# Side-chain changes in a minibinder against a Caulobacter Knr4/Smi1-like protein

The starting design is an 83-residue minibinder that rests mainly on its first helix against a Knr4/Smi1-like domain-containing protein from Caulobacter.

Target: MSEFDDLMSAKGNGSPIDQLTTGPVIGIDEYKPGKEIIPQSYVDFITNIGHGTIGDDALKLYDGLVDPREIFDFEPEWSNHVALFGDNMSGVLFGFDTRTGSVVEIDAYGALKAARPSNFPDFIRTALSQLSTL

Starting design: MKKDELEYAIAVIKVNAKYFFRVRQPMSPEGQRTYRHIIGDIAFAMREVRLSEDITEEEREEYLSILAEYQAGLIRFYAAHEQ

In silico complex, binder last:
């Protein structure tokens, strides 16, 4: 909870997160604790700050996790260990590598690579900082 | 557009549609924004499928059928919640 206290305090005050909708992480029960790692920081973010579109179409956070095996007909090699949580509204998907909890990106060609930064708190804060007016 | 790019574009539409169908308030600002974005993505993908020189005619027909089905489904879902 304390990890995002500053963001929670800013919500409703002209912040890029003002319009996000709080709620439970949909689909979290499909991931087995102790075997598949979904960061608690992500669960806390969705629960306390919310999901939806951040900024002017800069980042979309889903209301929970999406299984890529239900989406990709050709089943990319990575689909067995990725849980999708959002996209940049420009063809890049974001997910968690469920073996580590690290944020990954899937580019427009379906190639998976590590996000920079790869931990969710730093990932989201970097995305928010890039929406600043200056 | 190349075949891999088209398949990825369709996959992105599918993931966003799955999210939209789960949204409890599709008529909220976020719901309306998501709907408009997906509809636009579908229209763009259909154009790129029609223009692509990297797919067979069988693949073109299949991709257009998938996109039309998602388009029709999204329109019906959105209309059902306008009341």

In helix 1, binder Tyr8, Ala11, Val12 and Val15 cover a hydrophobic target patch that includes Ile71, Phe72 and Leu93. Binder Lys14, Lys18 and Arg22 pair with target Asp73, Glu70 and Asp63, respectively, while helix 2 reaches target Thr53 and Met89. All structures and binding effects here are computed rather than measured. Each round is compared with the parent, the best design up to that point.

## Round 1: R22K

R22K reduces predicted binding. Binder Arg22 packs against target Ile26 and forms a salt bridge with Asp63, whereas the lysine variant cannot be placed reliably. Charge is conserved, so arginine's reach or broad guanidinium group may matter.

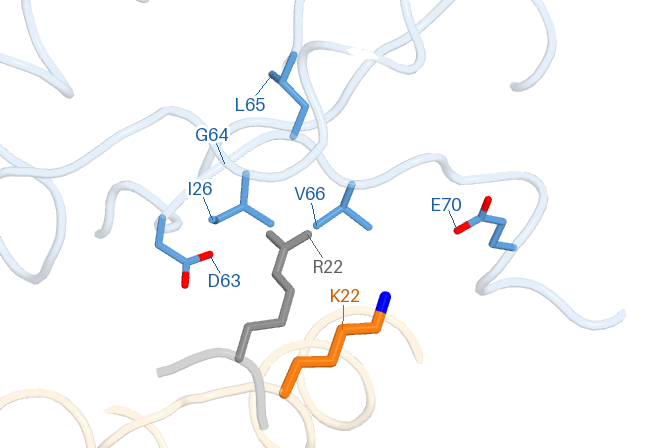
R22K near target Ile26, Asp63 and Glu70, with the old side chain gray, the new one orange and target residues blue. Here and below, any dashes link polar atoms that lie close in one sampled model; some don't hold up in repeat predictions, and the text doesn't count them.

## Round 2: E7T/V12A

E7T/V12A leaves predicted binding essentially unchanged, and the parent stays. Thr7 gives up the contact of Glu7 with target Phe74, and Ala12 only grazes target Leu93, which Val12 packs against. Both contacts appear dispensable.

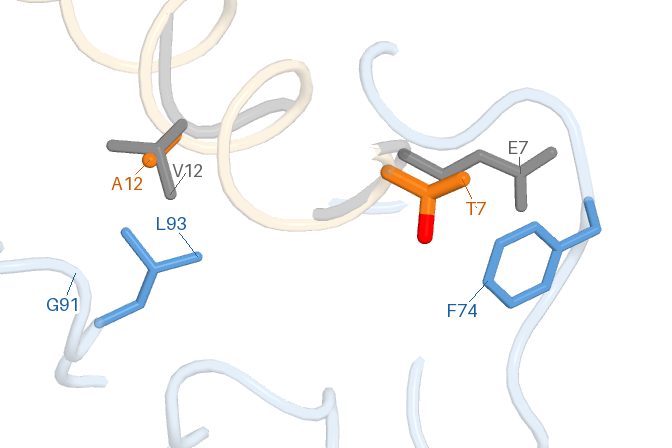
E7T/V12A with target Phe74, Gly91 and Leu93.

## Round 3: K14L/K18R

K14L/K18R is disfavored by the calculation, and no dependable binding mode emerges. Leucine cannot keep the salt bridge from Lys14 to target Asp73, while arginine retains the charge that Lys18 offers target Glu70. The two effects are not separated.

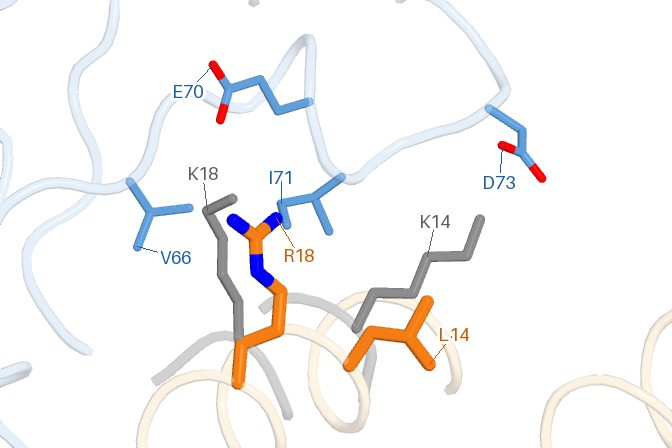
K14L/K18R with target Glu70, Ile71 and Asp73.

## Round 4: K14Y/N16D

The predicted effect of K14Y/N16D is negative, with the binder's placement uncertain. Tyr14 removes the charge facing target Asp73. Binder Asn16 hydrogen-bonds to target Lys60 and Asp87, and an aspartate could repel the latter.

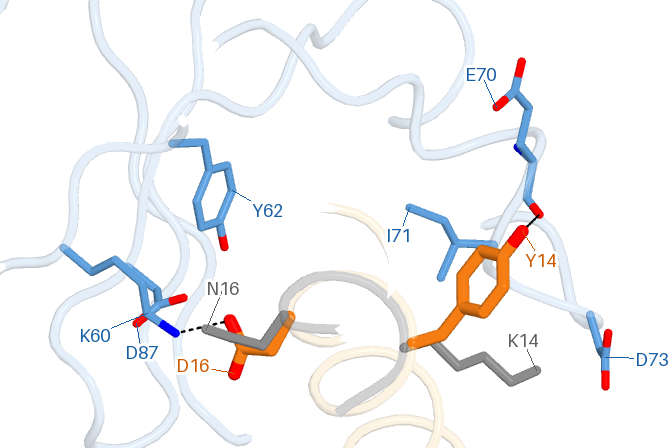
K14Y/N16D with target Lys60, Asp73 and Asp87.

## Round 5: T34E

T34E is predicted to diminish binding. Binder Thr34 only brushes target Lys60. Glutamate might pair with that lysine, but the complex is no longer modelled reliably, and the contacts do not explain why.

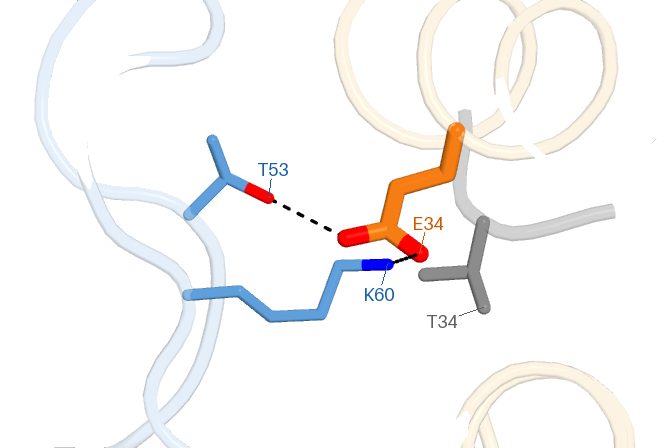
T34E with target Thr53 and Lys60.

## Round 6: K14Y

K14Y alone is computed to be unfavorable, leaving the docking unresolved. Lys14 both lies against target Ile71 and pairs with Asp73. Tyrosine can offer packing but no positive charge, which suggests that the salt bridge matters.

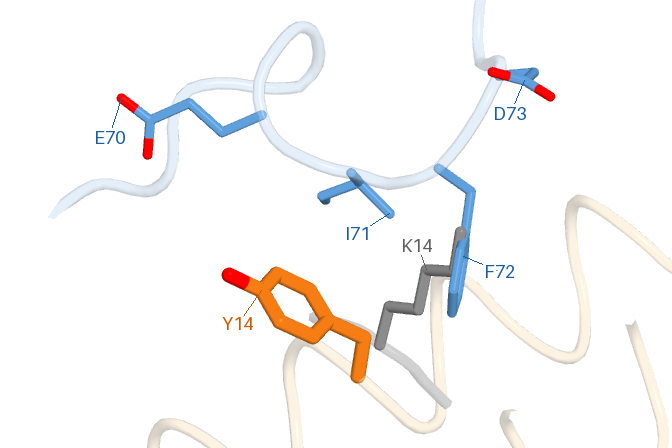
K14Y with target Ile71, Phe72 and Asp73.

## Round 7: Y8F/Y19F

With Y8F/Y19F, predicted binding is reduced and no clear arrangement is found. Binder Tyr8 hydrogen-bonds to the target backbone at Gly91, Ile106 and Asp107, and Tyr19 lies against target His51, Lys60, Tyr62 and Asp63. Both rings lose their hydroxyl, and either loss could be responsible.

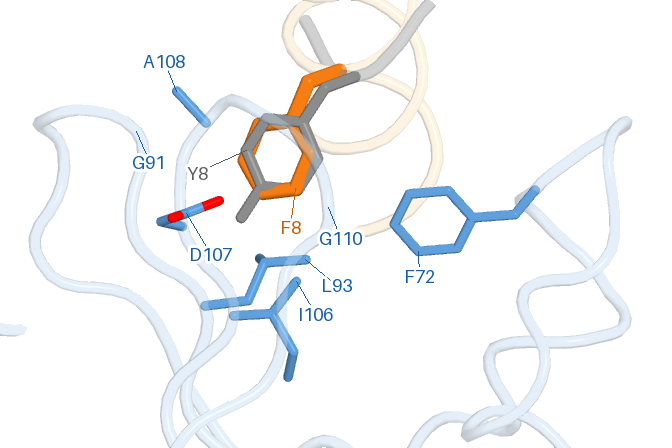
Y8F with target Gly91, Ile106 and Asp107.

## Round 8: Y8L/R22Y

The calculation disfavors Y8L/R22Y and cannot position the binder with confidence. Leu8 lacks a polar group for the target backbone, and Tyr22 cannot form the salt bridge to target Asp63. Their separate costs are unknown.

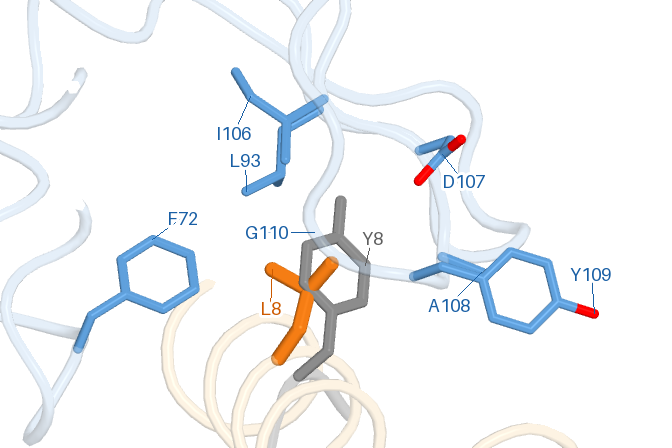
Y8L with target Phe72, Leu93 and Ile106.

## Round 9: V12N/K14V

V12N/K14V has a negative predicted effect, with no trustworthy model of the complex. Asn12 puts a polar group where valine meets target Leu93. Val14, like the leucine and tyrosine before it, removes the charge opposite target Asp73.

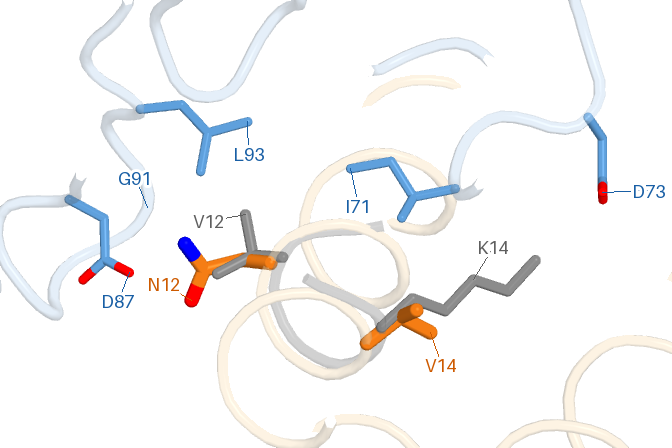
V12N/K14V with target Ile71, Asp73 and Leu93.

## Round 10: N16E/Y19H

N16E/Y19H reduces predicted binding, and the interface becomes ill-defined. Glu16 brings another carboxylate toward target Asp87, while His19 offers a smaller ring to target Lys60 and Tyr62. Either could contribute.

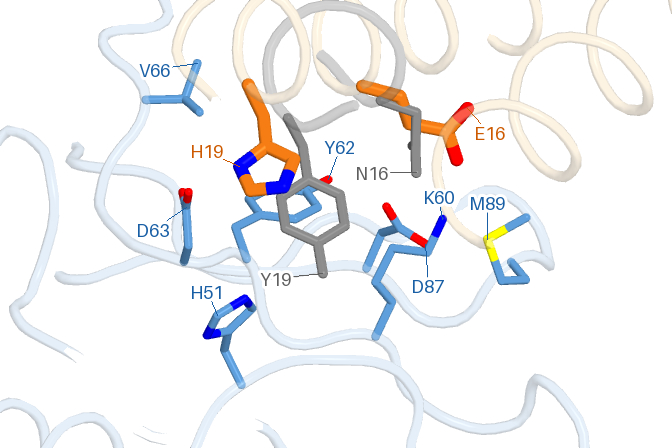
N16E/Y19H with target Lys60, Tyr62 and Asp87.

## Round 11: Y8H

Y8H is predicted to boost binding greatly and gives the new parent. His8 keeps hydrogen bonds to the target backbone at Gly91 and Asp107, along with packing on Leu93, Ile106 and Ala108. It loses the Phe72 contact and the Ile106 hydrogen bond, and binder Asn16 releases target Lys60. A compact polar ring may fit more easily, although the contacts alone do not account for the gain.

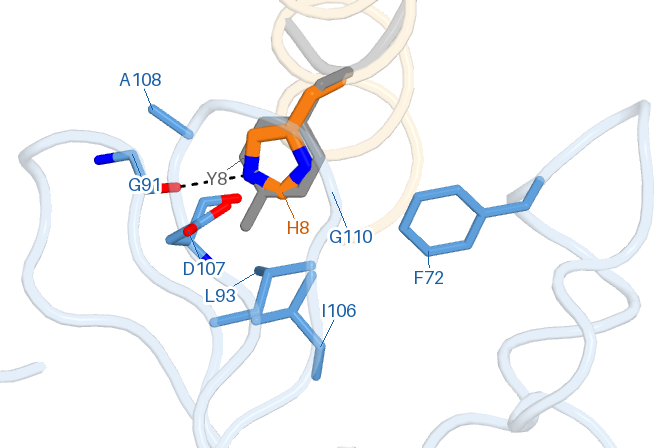
Y8H with target Gly91, Leu93 and Asp107.

## Round 12: K18R/E30D

Predicted binding is greatly improved by K18R/E30D, and both changes are carried forward. Lys18 pairs with target Glu70 and touches Val66; Arg18 instead hydrogen-bonds to the target backbone at Glu70, Ile71 and Phe72 and packs along Ile71 to Asp73. Guanidinium is well suited to bridging neighboring carbonyls. Asp30 keeps the hydrogen bonds of Glu30 to target Thr53 and adds a salt bridge to Lys60.

The binder also shifts: His8 leaves target Gly91 and Leu93 for Tyr109, and binder Ala11 meets target Ala108. Neither change can be credited alone.

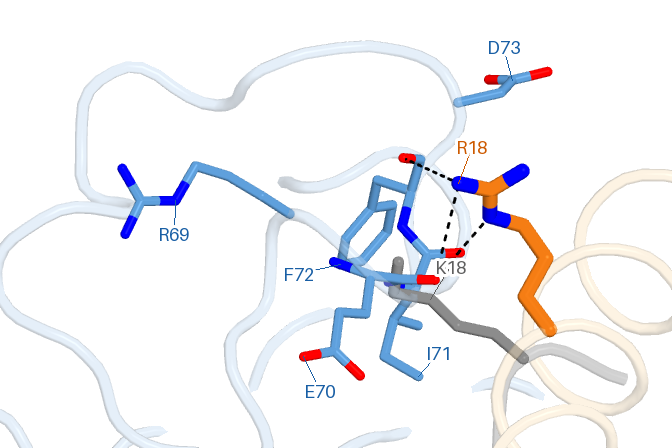
K18R with target Glu70, Ile71, Phe72 and Asp73, the old binder laid onto the new pose.

## Round 13: E7Q/R18H

E7Q/R18H is computed to be unfavorable. Position 7 makes only glancing contact before and after. His18 packs on target Val66 and Ile71 but lacks the backbone hydrogen bonds of Arg18, and the binder shifts, returning His8 to target Gly91 and Leu93. Arginine may therefore help hold the parent's arrangement.

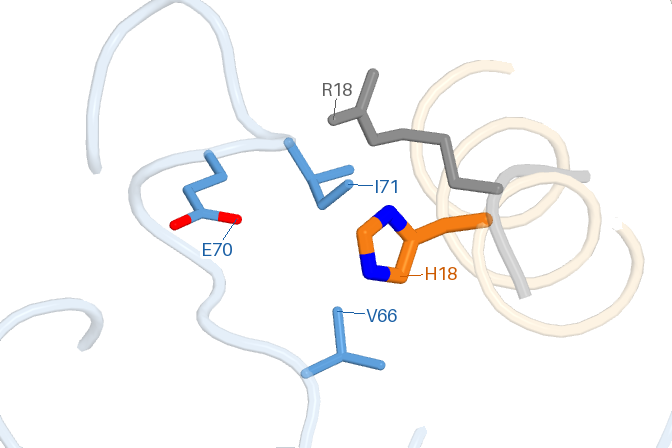
R18H with target Val66, Glu70 and Ile71, the old binder laid onto the new pose.

## Round 14: H8K/T34E

H8K/T34E is strongly disfavored by the calculation. As the binder shifts, Lys8 leaves target Tyr109 and occupies much the same site as the original tyrosine, between target Phe72, Leu93 and Ile106. Glu34 trades threonine's hydrogen bond to target Lys60 for a salt bridge and loses the packing on Met89. Burying a charge at position 8 may be costly, but T34E is also unfavorable alone in round 5.

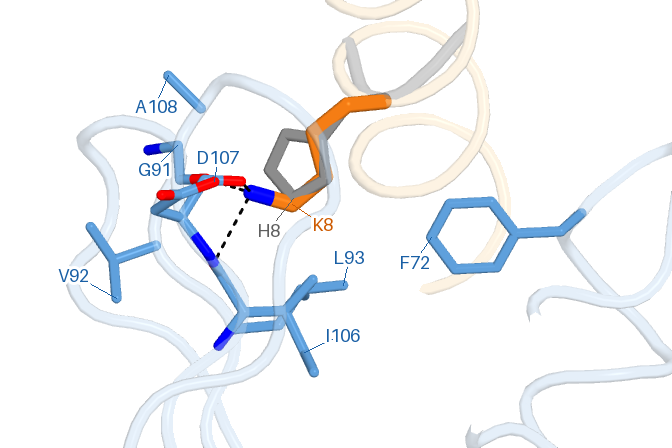
H8K with target Phe72, Leu93 and Ile106, the old binder laid onto the new pose.

## Round 15: R33V

R33V diminishes predicted binding. Binder Arg33 lies against target Asp57, whereas valine only skims target Thr53, Asp56 and Met89. A long, positive side chain probably suits this acidic loop better.

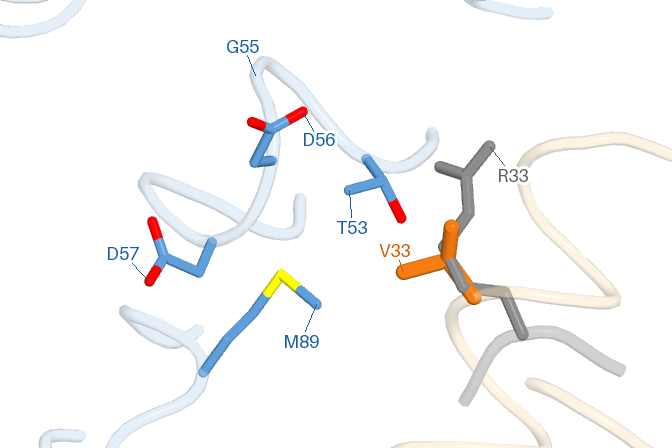
R33V with target Thr53, Asp56, Asp57 and Met89.

## Round 16: H37R

Predicted binding is about the same with H37R, so the parent is retained. Arg37 keeps histidine's packing on target Met89 and adds a salt bridge to Asp57 and hydrogen bonds to Ser90 and the Met89 backbone. The cost of desolvating and ordering arginine may offset these additions.

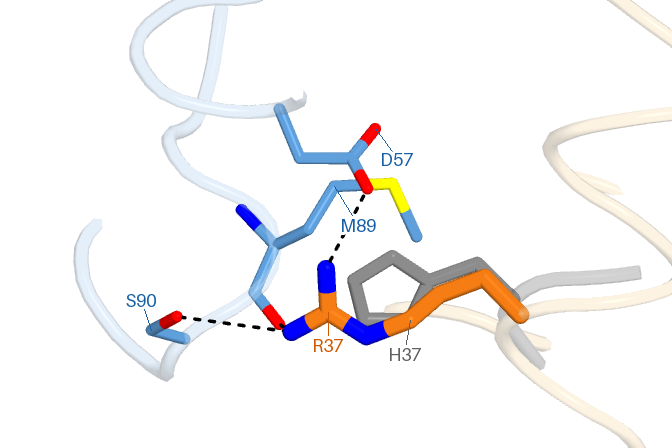
H37R with target Asp57, Met89 and Ser90.

## The best design and the target's preferences

The best design comes from round 12 and carries Y8H/K18R/E30D. Its interface is modelled with confidence, and its predicted binding is greatly improved over the start.

Final design: MKKDELEHAIAVIKVNARYFFRVRQPMSPDGQRTYRHIIGDIAFAMREVRLSEDITEEEREEYLSILAEYQAGLIRFYAAHEQ

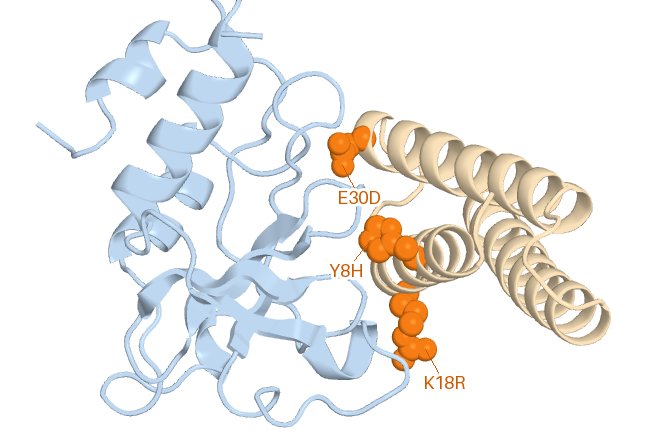
The final complex, with the target pale blue, the binder pale orange and side chains that differ from the start as orange spheres.

The predictions favor a first helix with histidine at position 8 beside target Tyr109, lysine at 14 facing Asp73, and arginine at 18 along the backbone of Glu70 to Phe72. Binder Ala11 and Val15 supply nonpolar packing around target Ala108, Ile71 and Phe72, and Tyr19 covers target Lys60 and Tyr62. Binder Arg22, now paired with target Glu70, and Arg24, paired with Asp63, complement the acidic surface.

On helix 2, the predictions favor Asp30, introduced together with Arg18, between target Thr53 and Lys60. They also favor Arg33 against target Asp57 and Thr34 beside Lys60 and Met89. Position 37 accepts histidine or arginine, and the starting design tolerates smaller residues at 7 and 12.

The calculations argue against an uncharged residue at 14, lysine at 22, valine at 33 and glutamate at 34. Acids at 16, histidine at 18, and phenylalanine, leucine or lysine at 8 are also disfavored, though only tested alongside other changes.